Researcher: The target is phosphoheptose isomerase from Bacillota: MDFIEQYNQCVQECLHAIYAQKETIQQAAKLMSEAQREGHNLYAIGTGHSHMIAEEVYARAGGYAKIYPIIEVEMTLITDPMKSTYIERESSYANIIESLYPLKEKDVLIAISNSGRNAFIIEYVQRMKQKGVKVIVITSRAHTSRVESRHESGLRLFELGDVVLDNAAPYNDAAIEIAKDKLMGPLSTIGGTFLIQSLMGEMVTNLVSEGMDVPVFKSSNADDADEYNKGLFDQYIYKGKGY

The starting design is a 73-residue minibinder: NEEVYKEVEELMKKAGRVNKEVKGDPKFDDEREELRELSREVLMNVDNSGYKKAKDELEELLKKVEKKIEESR

The predicted pose of the binder on its target:
């Protein structure tokens, strides 16, 4: 069996395992739609490769306009992957993120981390819980169950979640041994992307079923998209960032 | 309310410091697990009626652990 066939099987199994959590995804979606109906904001945060899951739902075709990812360059891989690694392990970086993003009681935060072990995201999410923010965690249960917390509380990220969702990625993410002690075929981004889009779609569907008008972007390459999307950017991105 | 959030912040800082102090000492393995569980219970209940019970239990455990640390010096 070649690598493409093996990886396709791994991806299909991963998506199947995520789909098996449908009721839990719907529980998380209900938490978000209730917050939206009551005028509270939605946020997403991830570090390292997990920042991509937070960015995936932002300002794209088919995306809900009223979700606000917390993305700072240092939390991503864009300039220096090792800087991201050091920042992930630094609890005090939470001071900066908290000062920049004014999350409040009853807002909802989607927190994304494969290991869920690093000091920054645990400290930040703990502070959000202390303020009454509701938290949805996306993690790898296979990975996080095998590691110890790097935070002084001893807590791992999943222990702070009001709802916890498994991206079904294996320990260390890479699923396919291509040579002795060499693994490839990471699953967490594919699984995480399917998971967060499923979550957003369920949440928006709840709002529609309640009779609400929902702001959803069109593709920027569709004929009538520019004027429509400009209205959404002006109303929900530039004027109504939730803060 | 803001008073509760500040109370929780101070309690979590104390719990973290105590947990860090006894990390790696097997005499405190059970207490460390209990600290972790009660810390989670406080955070999960900050906005509901379960908060007071969770807070009182964590405060009681912290007193016990601090005394045990002091007695082991």
């Amino acid at each position: 069996m070649d690598f493409i066939e093996q990886y396709n099987q791994c991806v299909q199994e991963c998506l199947h395992a995520i789909y098996a959590q449908k009721e839990t995804i719907q529980q998380a979606a209900k938490l978000m739609s209730e917050a939206q109906r009551e005028g509270h904001n939605l946020y997403a945060i991830g570090t390292g490769h997990s920042h991509m899951i937070a960015e995936e739902v932002y300002a794209r075709a088919g995306g809900y306009a009223k979700i606000y990812p917390i993305i700072e360059v240092e939390m991503t891989l864009i300039t220096d992957p090792m800087k991201s690694t050091y920042i992930e392990r630094e609890s005090s970086y939470a001071n900066i993120i908290e000062s920049l993003y004014p999350l409040k009681e009853k807002d909802v935060l989607i927190a994304i981390s494969n290991s869920g072990r690093n000091a920054f995201i645990i400290e930040y999410v703990q502070r959000m819980k202390q303020k009454g923010v509701k938290v949805i965690v996306i993690t790898s249960r296979a990975h996080t169950s095998r590691v110890e917390s790097r935070h002084e509380s001893g807590l791992r990220l999943f222990e702070l979640g009001d709802v916890v969702l498994d991206n079904a990625a294996p320990y260390n993410d890479a699923a396919i041994e291509i040579a002795k002690d060499k693994l490839m075929g990471p699953l967490s981004t594919i699984g995480g992307t399917f998971l967060i889009q499923s979550l957003m779609g369920e949440m928006v569907t709840n709002l529609v079923s309640e009779g609400m008008d929902v702001p959803v972007f069109k593709s920027s390459n569709a004929d009538d998209a520019d004027e429509y999307n400009k209205g959404l950017f002006d109303q929900y991105i530039y004027k109504g960032k939730g803060y | 309310n803001e008073e509760v959030y500040k109370e929780v912040e101070e309690l979590m800082k104390k719990a973290g410091r105590v947990n860090k102090e006894v990390k790696g000492d097997p005499k405190f393995d059970d207490e460390r697990e209990e600290l972790r569980e009660l810390s989670r219970e406080v955070l999960m209940n900050v906005d509901n009626s379960g908060y007071k019970k969770a807070k009182d239990e964590l405060e009681e455990l912290l007193k016990k652990v601090e005394k045990k640390i002091e007695e082991s010096r």

How does it sit?

Modeller: All structures and outcomes here are computed predictions, untested by experiment. Two binder helices lie across target helices and loops; residues numbered 98 and above are the target's. On the first helix, Tyr5, Val8 and Met12 gather around target Gln130, while Asn19 hydrogen-bonds to the Glu152 backbone. On the second, Arg36 and Arg40 meet target Glu159, Leu43 rests against Gln126 and Lys129, and Met44 against Leu160 and Asp162. In the following loop, Asp47 forms a salt bridge with target Lys134.

Researcher: What does Glu9→Leu/Leu43→Gln do? Glu9 grazes target Gln130, and Leu43 contacts Gln126 and Lys129.

Modeller: It is predicted to impair binding greatly, and no reliable pose emerges. Polar glutamine may suit those side chains' hydrocarbon stretches less than leucine does, though either edit could be responsible.

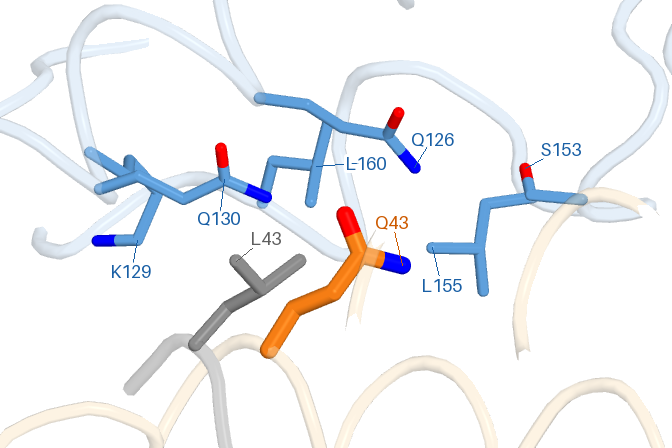
Leu43→Gln near target Gln126, Lys129 and Leu160, with the old side chain gray, the new one orange and target residues blue. Only one of the repeated predictions is pictured each time, with dashes for its possible hydrogen bonds; the description keeps to bonds found in a majority of the models.

Researcher: And Asp29→Ala/Gly50→Ala, in the second and third helices? Neither residue consistently touches the target.

Modeller: Predicted binding is stronger, so this becomes the baseline, the design that further edits build on. The alanines make no lasting contact either, but Leu43 gains target Leu160. Alanine favors helices, so it may steady the fold.

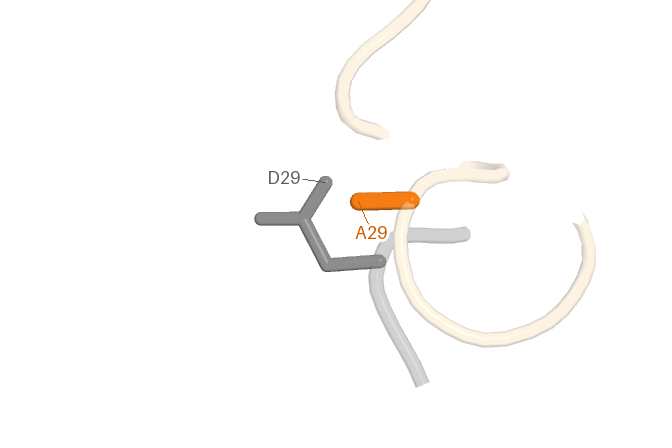
Asp29→Ala, with no target residue close enough to draw.

Researcher: Met12 touches target Gln126 and Gln130, and Asp47 pairs with Lys134. What about Met12→Glu/Asp47→Asn?

Modeller: Predicted binding is much weaker, with no dependable placement. Adding charge at a hydrophobic contact and neutralizing a salt-bridge partner could both cost something.

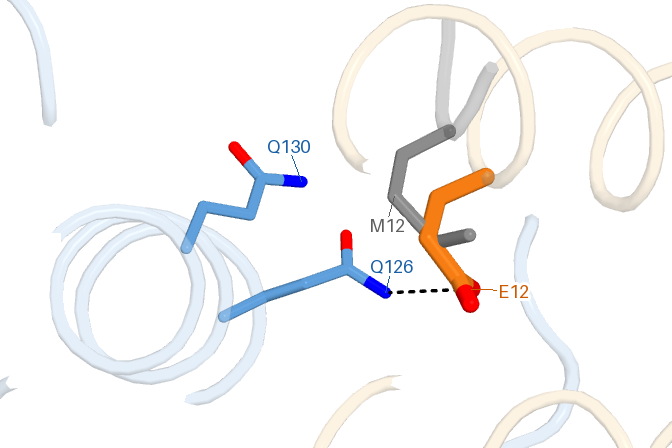
Met12→Glu beside target Gln126 and Gln130.

Researcher: How does Tyr5→Asn/Leu43→Tyr/Met44→Gln fare? Tyr5 hydrogen-bonds to target Glu105 and covers Gln130 through Gly132, while Leu43 and Met44 share Leu160.

Modeller: This mutant is predicted to impair binding severely. Tyr43 hydrogen-bonds to target Gln126, and Gln44 to the Glu159 and Gly161 backbone, but Asn5 hardly reaches the target and Met12 loses Gln126. The new bonds apparently cannot make up for lost packing.

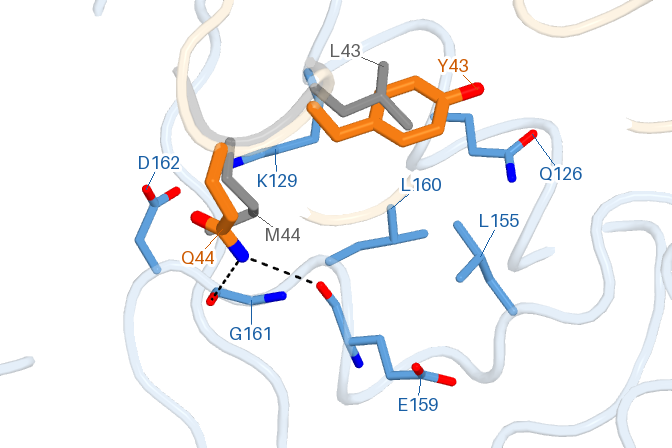
Leu43→Tyr/Met44→Gln near target Gln126, Glu159 and Gly161.

Researcher: Tyr5→His/Arg36→Gln/Met44→Pro changes that tyrosine and methionine again, plus the arginine paired with target Glu159. What happens?

Modeller: Predicted binding is far weaker, and the pose is uncertain. Proline may disrupt the second helix, but its effect cannot be separated from the others.

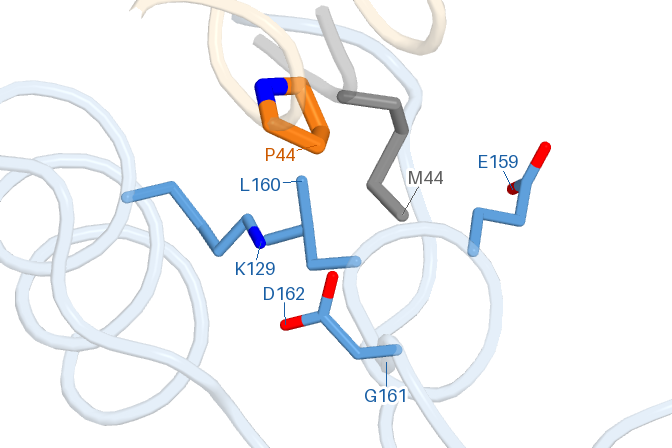
Met44→Pro overlaid on the baseline's pose, near target Lys129 and Leu160.

Researcher: What about Arg36→Thr/Arg40→Ser/Asp47→Glu? Both arginines contact target Leu155 and Glu159, and Asp47 pairs with Lys134.

Modeller: It is predicted to impair binding greatly, leaving no trustworthy pose. Glutamate keeps the charge at 47, so shortening both arginines is a plausible cause, although glutamate's extra length could matter too.

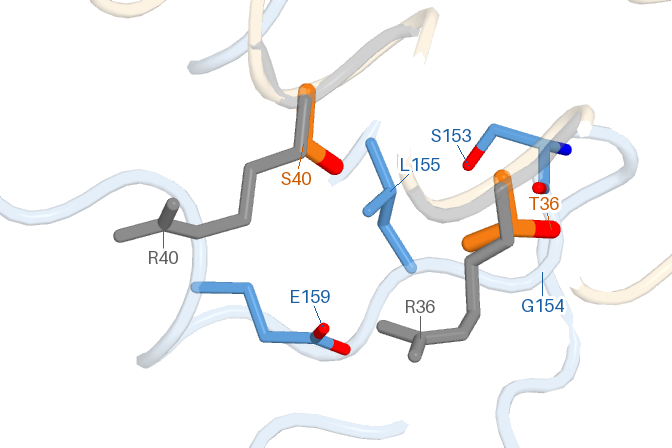
Arg36→Thr/Arg40→Ser overlaid on the baseline's pose, near target Leu155 and Glu159.

Researcher: And Arg36→Leu/Met44→Glu? Arg36 lies along target Gly154 and Leu155, and Met44 along Leu160 and Asp162.

Modeller: Predicted binding is much weaker, without a convincing placement. Removing a positive charge and adding a negative one probably suits the acidic patch of target Glu159 and Asp162 poorly.

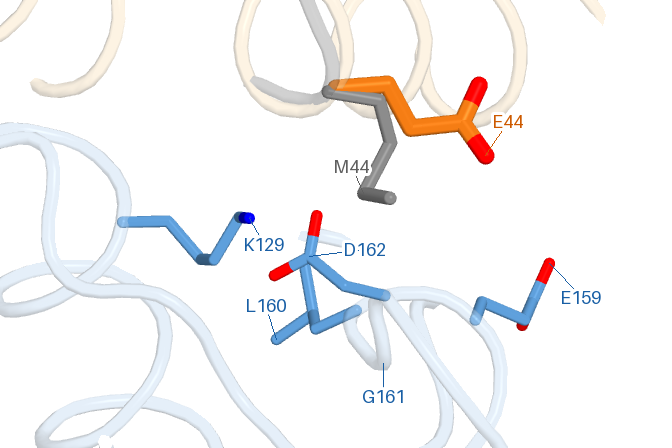
Met44→Glu overlaid on the baseline's pose, near target Glu159 and Asp162.

Researcher: Asn19 bonds to the target's Glu152 backbone, Leu43 sits among Gln126, Lys129, Gln130 and Leu160, and Asp47 meets Lys134. What does Asn19→Arg/Leu43→His/Asp47→Ser do?

Modeller: The combination is predicted to impair binding severely. Arg19 bonds to the backbone of target Glu152 and Ser153, His43 keeps most of leucine's neighbors, and Tyr5 switches from Glu105 to Glu98. However, Ser47 loses the salt bridge and Met12 leaves Gln126, which may outweigh the gains.

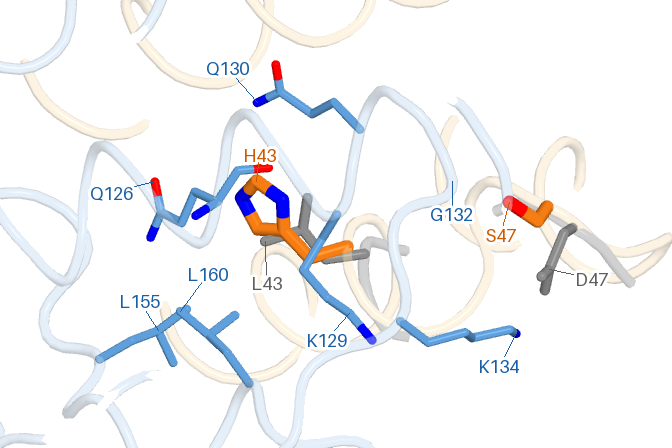
Leu43→His/Asp47→Ser near target Gln126, Gly132 and Lys134.

Researcher: How about Asn1→Thr/Asp47→Asn? Asn1 only brushes target Glu105, while Asp47 has that Lys134 bridge.

Modeller: Predicted binding is weaker. Thr1 makes no persistent contact, Asn47 touches target Glu105 and bonds to the Gly132 backbone, and Leu43 loses Leu160. The missing charge pair is a likely cause, though it is not isolated.

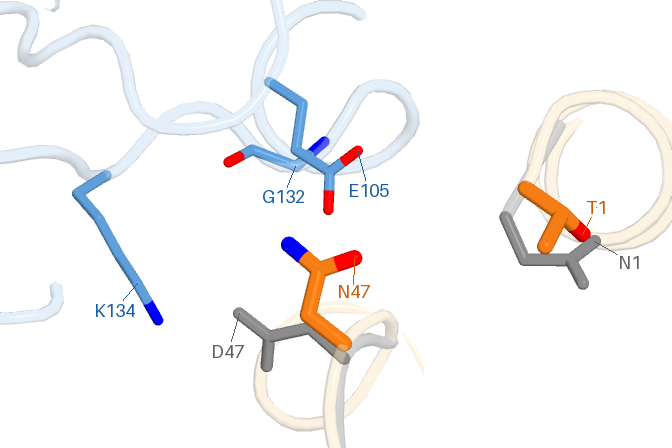
Asn1→Thr/Asp47→Asn with target Glu105, Gly132 and Lys134.

Researcher: And Gly16→His/Leu43→His? Gly16, in the first helix, skims target Glu152, and Leu43 sits between Gln126 and Leu160.

Modeller: Here predicted binding is far weaker, with no clear pose. Histidine could crowd the target loop at position 16, or fit leucine's place poorly.

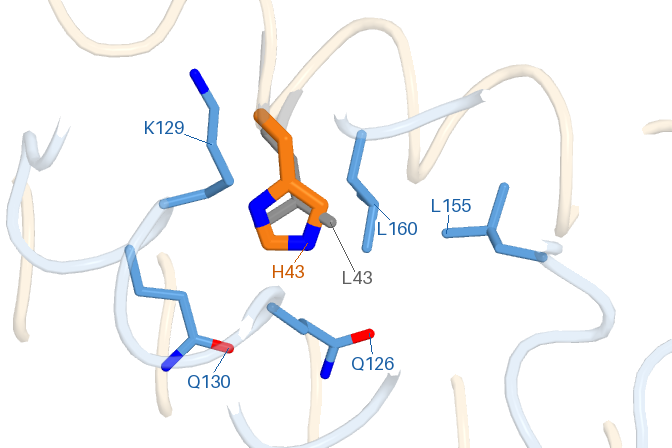
Leu43→His overlaid on the baseline's pose, near target Gln126 and Leu160.

Researcher: Asn19→Tyr/Met44→Ala replaces the partners of target Glu152 and of Leu160 and Asp162. What follows?

Modeller: It is predicted to impair binding greatly, and the binder cannot be placed reliably. It may give up a backbone hydrogen bond and packing with nothing in return.

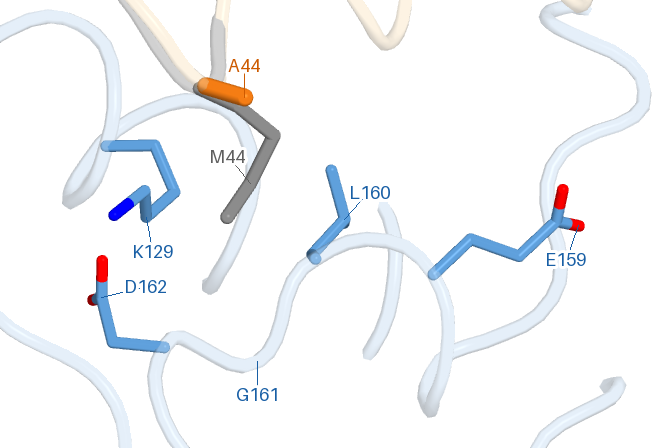
Met44→Ala overlaid on the baseline's pose, near target Leu160 and Asp162.

Researcher: What about Glu9→Asp alone, where glutamate grazes target Gln130?

Modeller: That is predicted to improve binding, and it joins the baseline. Asp9 still only grazes Gln130. Target Lys129 now contacts Met44 instead of Leu43, and Tyr5 loses Gly132. These shifts do not explain the gain.

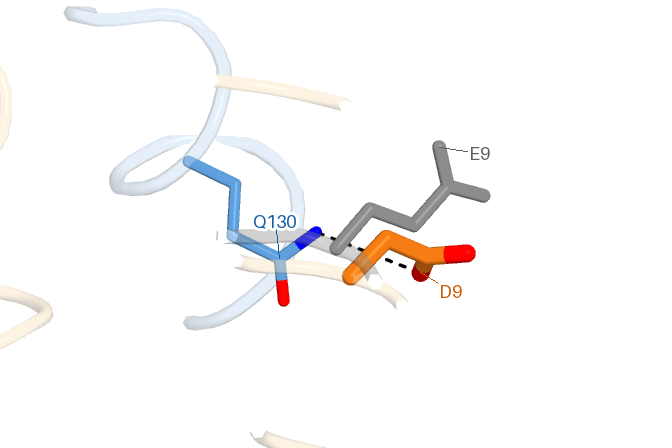
Glu9→Asp beside target Gln130.

Researcher: And Arg17→Gln/Arg36→Phe/Leu43→Ile? Arg17, in the first helix, brushes target Glu152, Arg36 pairs with Glu159, and Leu43 touches Gln126, Gln130 and Leu160.

Modeller: Predicted binding is much weaker, with no credible pose. Isoleucine stays hydrophobic but branches closer to the backbone, so shape may matter, though losing either arginine could also explain it.

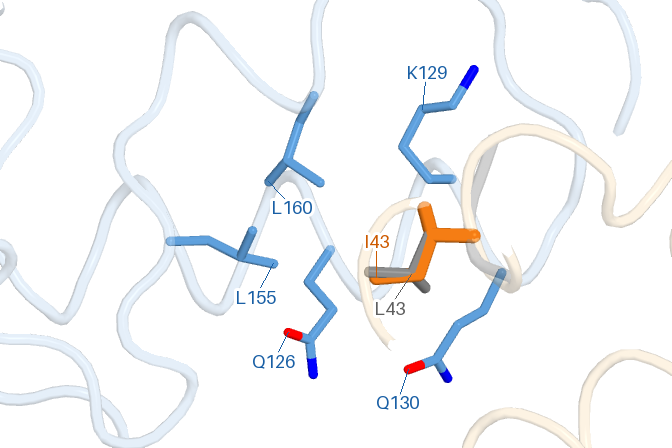
Leu43→Ile overlaid on the baseline's pose, near target Gln126, Gln130 and Leu160.

Researcher: Val8 touches target Gln130, Arg40 bonds to the Glu159 backbone, and Met44 contacts Lys129, Leu160 and Asp162. What does Val8→Thr/Arg40→Val/Met44→Asn do?

Modeller: Predicted binding is stronger, and all three edits enter the baseline. Thr8 keeps target Gln130, Val40 rests on Leu155 and Glu159, and Asn44 hydrogen-bonds to Lys129. Asn19 and Lys20 gain contact with target Ser153 and Glu152 respectively, while Leu43 trades Leu160 for Lys129 and Arg36 loses its salt bridge. Shorter side chains may let the helices settle better, but no single edit can take the credit.

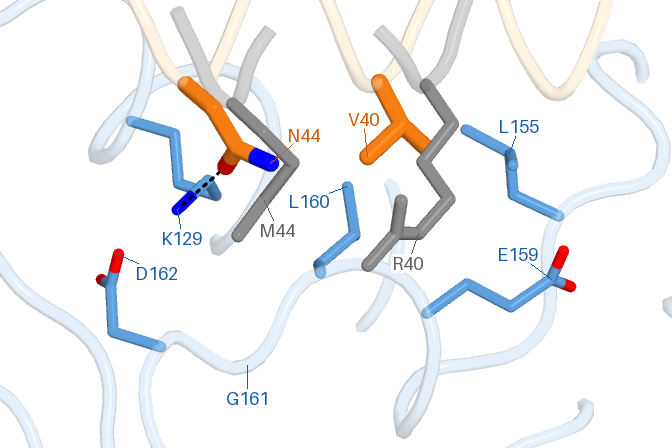
Arg40→Val/Met44→Asn near target Lys129, Leu155 and Glu159.

Researcher: How about Met12→Val/Asp47→Thr? Met12 touches target Gln126, and Asp47 pairs with Lys134 but lies near the like-charged Glu105.

Modeller: This mutant is predicted to impair binding. Val12 scarcely reaches target Gln126, and Thr47 leans on Lys131. Binder Lys13 gains a salt bridge to Glu123, but Asp9 and Asn19 lose hydrogen bonds that they make in the baseline. Reduced reach and the lost Lys134 pairing probably outweigh any relief from repulsion.

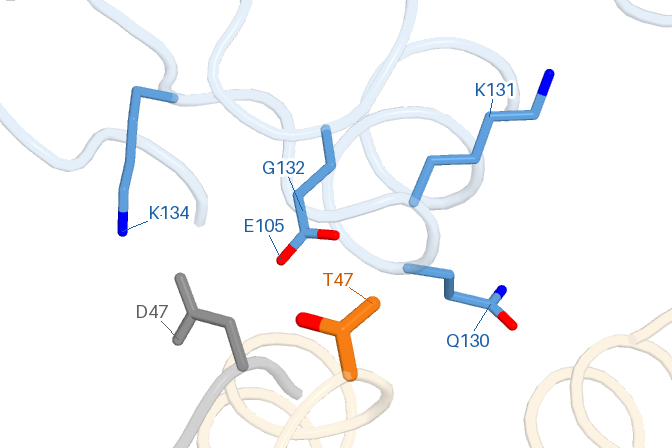
Asp47→Thr near target Glu105, Lys131 and Lys134.

Researcher: Which design is best overall?

Modeller: The one carrying Val8→Thr/Glu9→Asp/Asp29→Ala/Arg40→Val/Met44→Asn/Gly50→Ala. Its predicted binding is far stronger than the starting design's, and its interface is modelled confidently. Its sequence is: NEEVYKETDELMKKAGRVNKEVKGDPKFADEREELRELSVEVLNNVDNSAYKKAKDELEELLKKVEKKIEESR

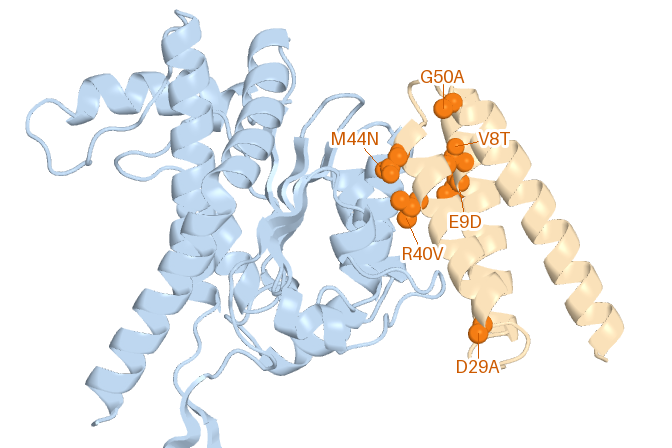
The final complex, with the target pale blue, the binder pale orange and side chains that differ from the start as orange spheres.

Researcher: What does this target want from a binder?

Modeller: The predictions favor aromatic Tyr5, long hydrophobic Met12 and Leu43 against the target helix from Gln126 to Lys131, with short polar Thr8 and Asp9 beside Gln130. Along the target's Glu152 to Leu155 loop, they favor Asn19's backbone hydrogen bond and long Arg36, whose packing persists without its salt bridge. Asp47 supplies a negative charge for target Lys134. Compact Val40 and hydrogen-bonding Asn44 do well alongside Thr8, as do the paired helix alanines outside the interface.

They disfavor polar, aromatic or beta-branched replacements for Leu43, replacing Tyr5, Met12, Asn19, Arg36 or Asp47, and proline or negative charge at 44. Those warnings all come from combined edits, so each remains an inference about its position.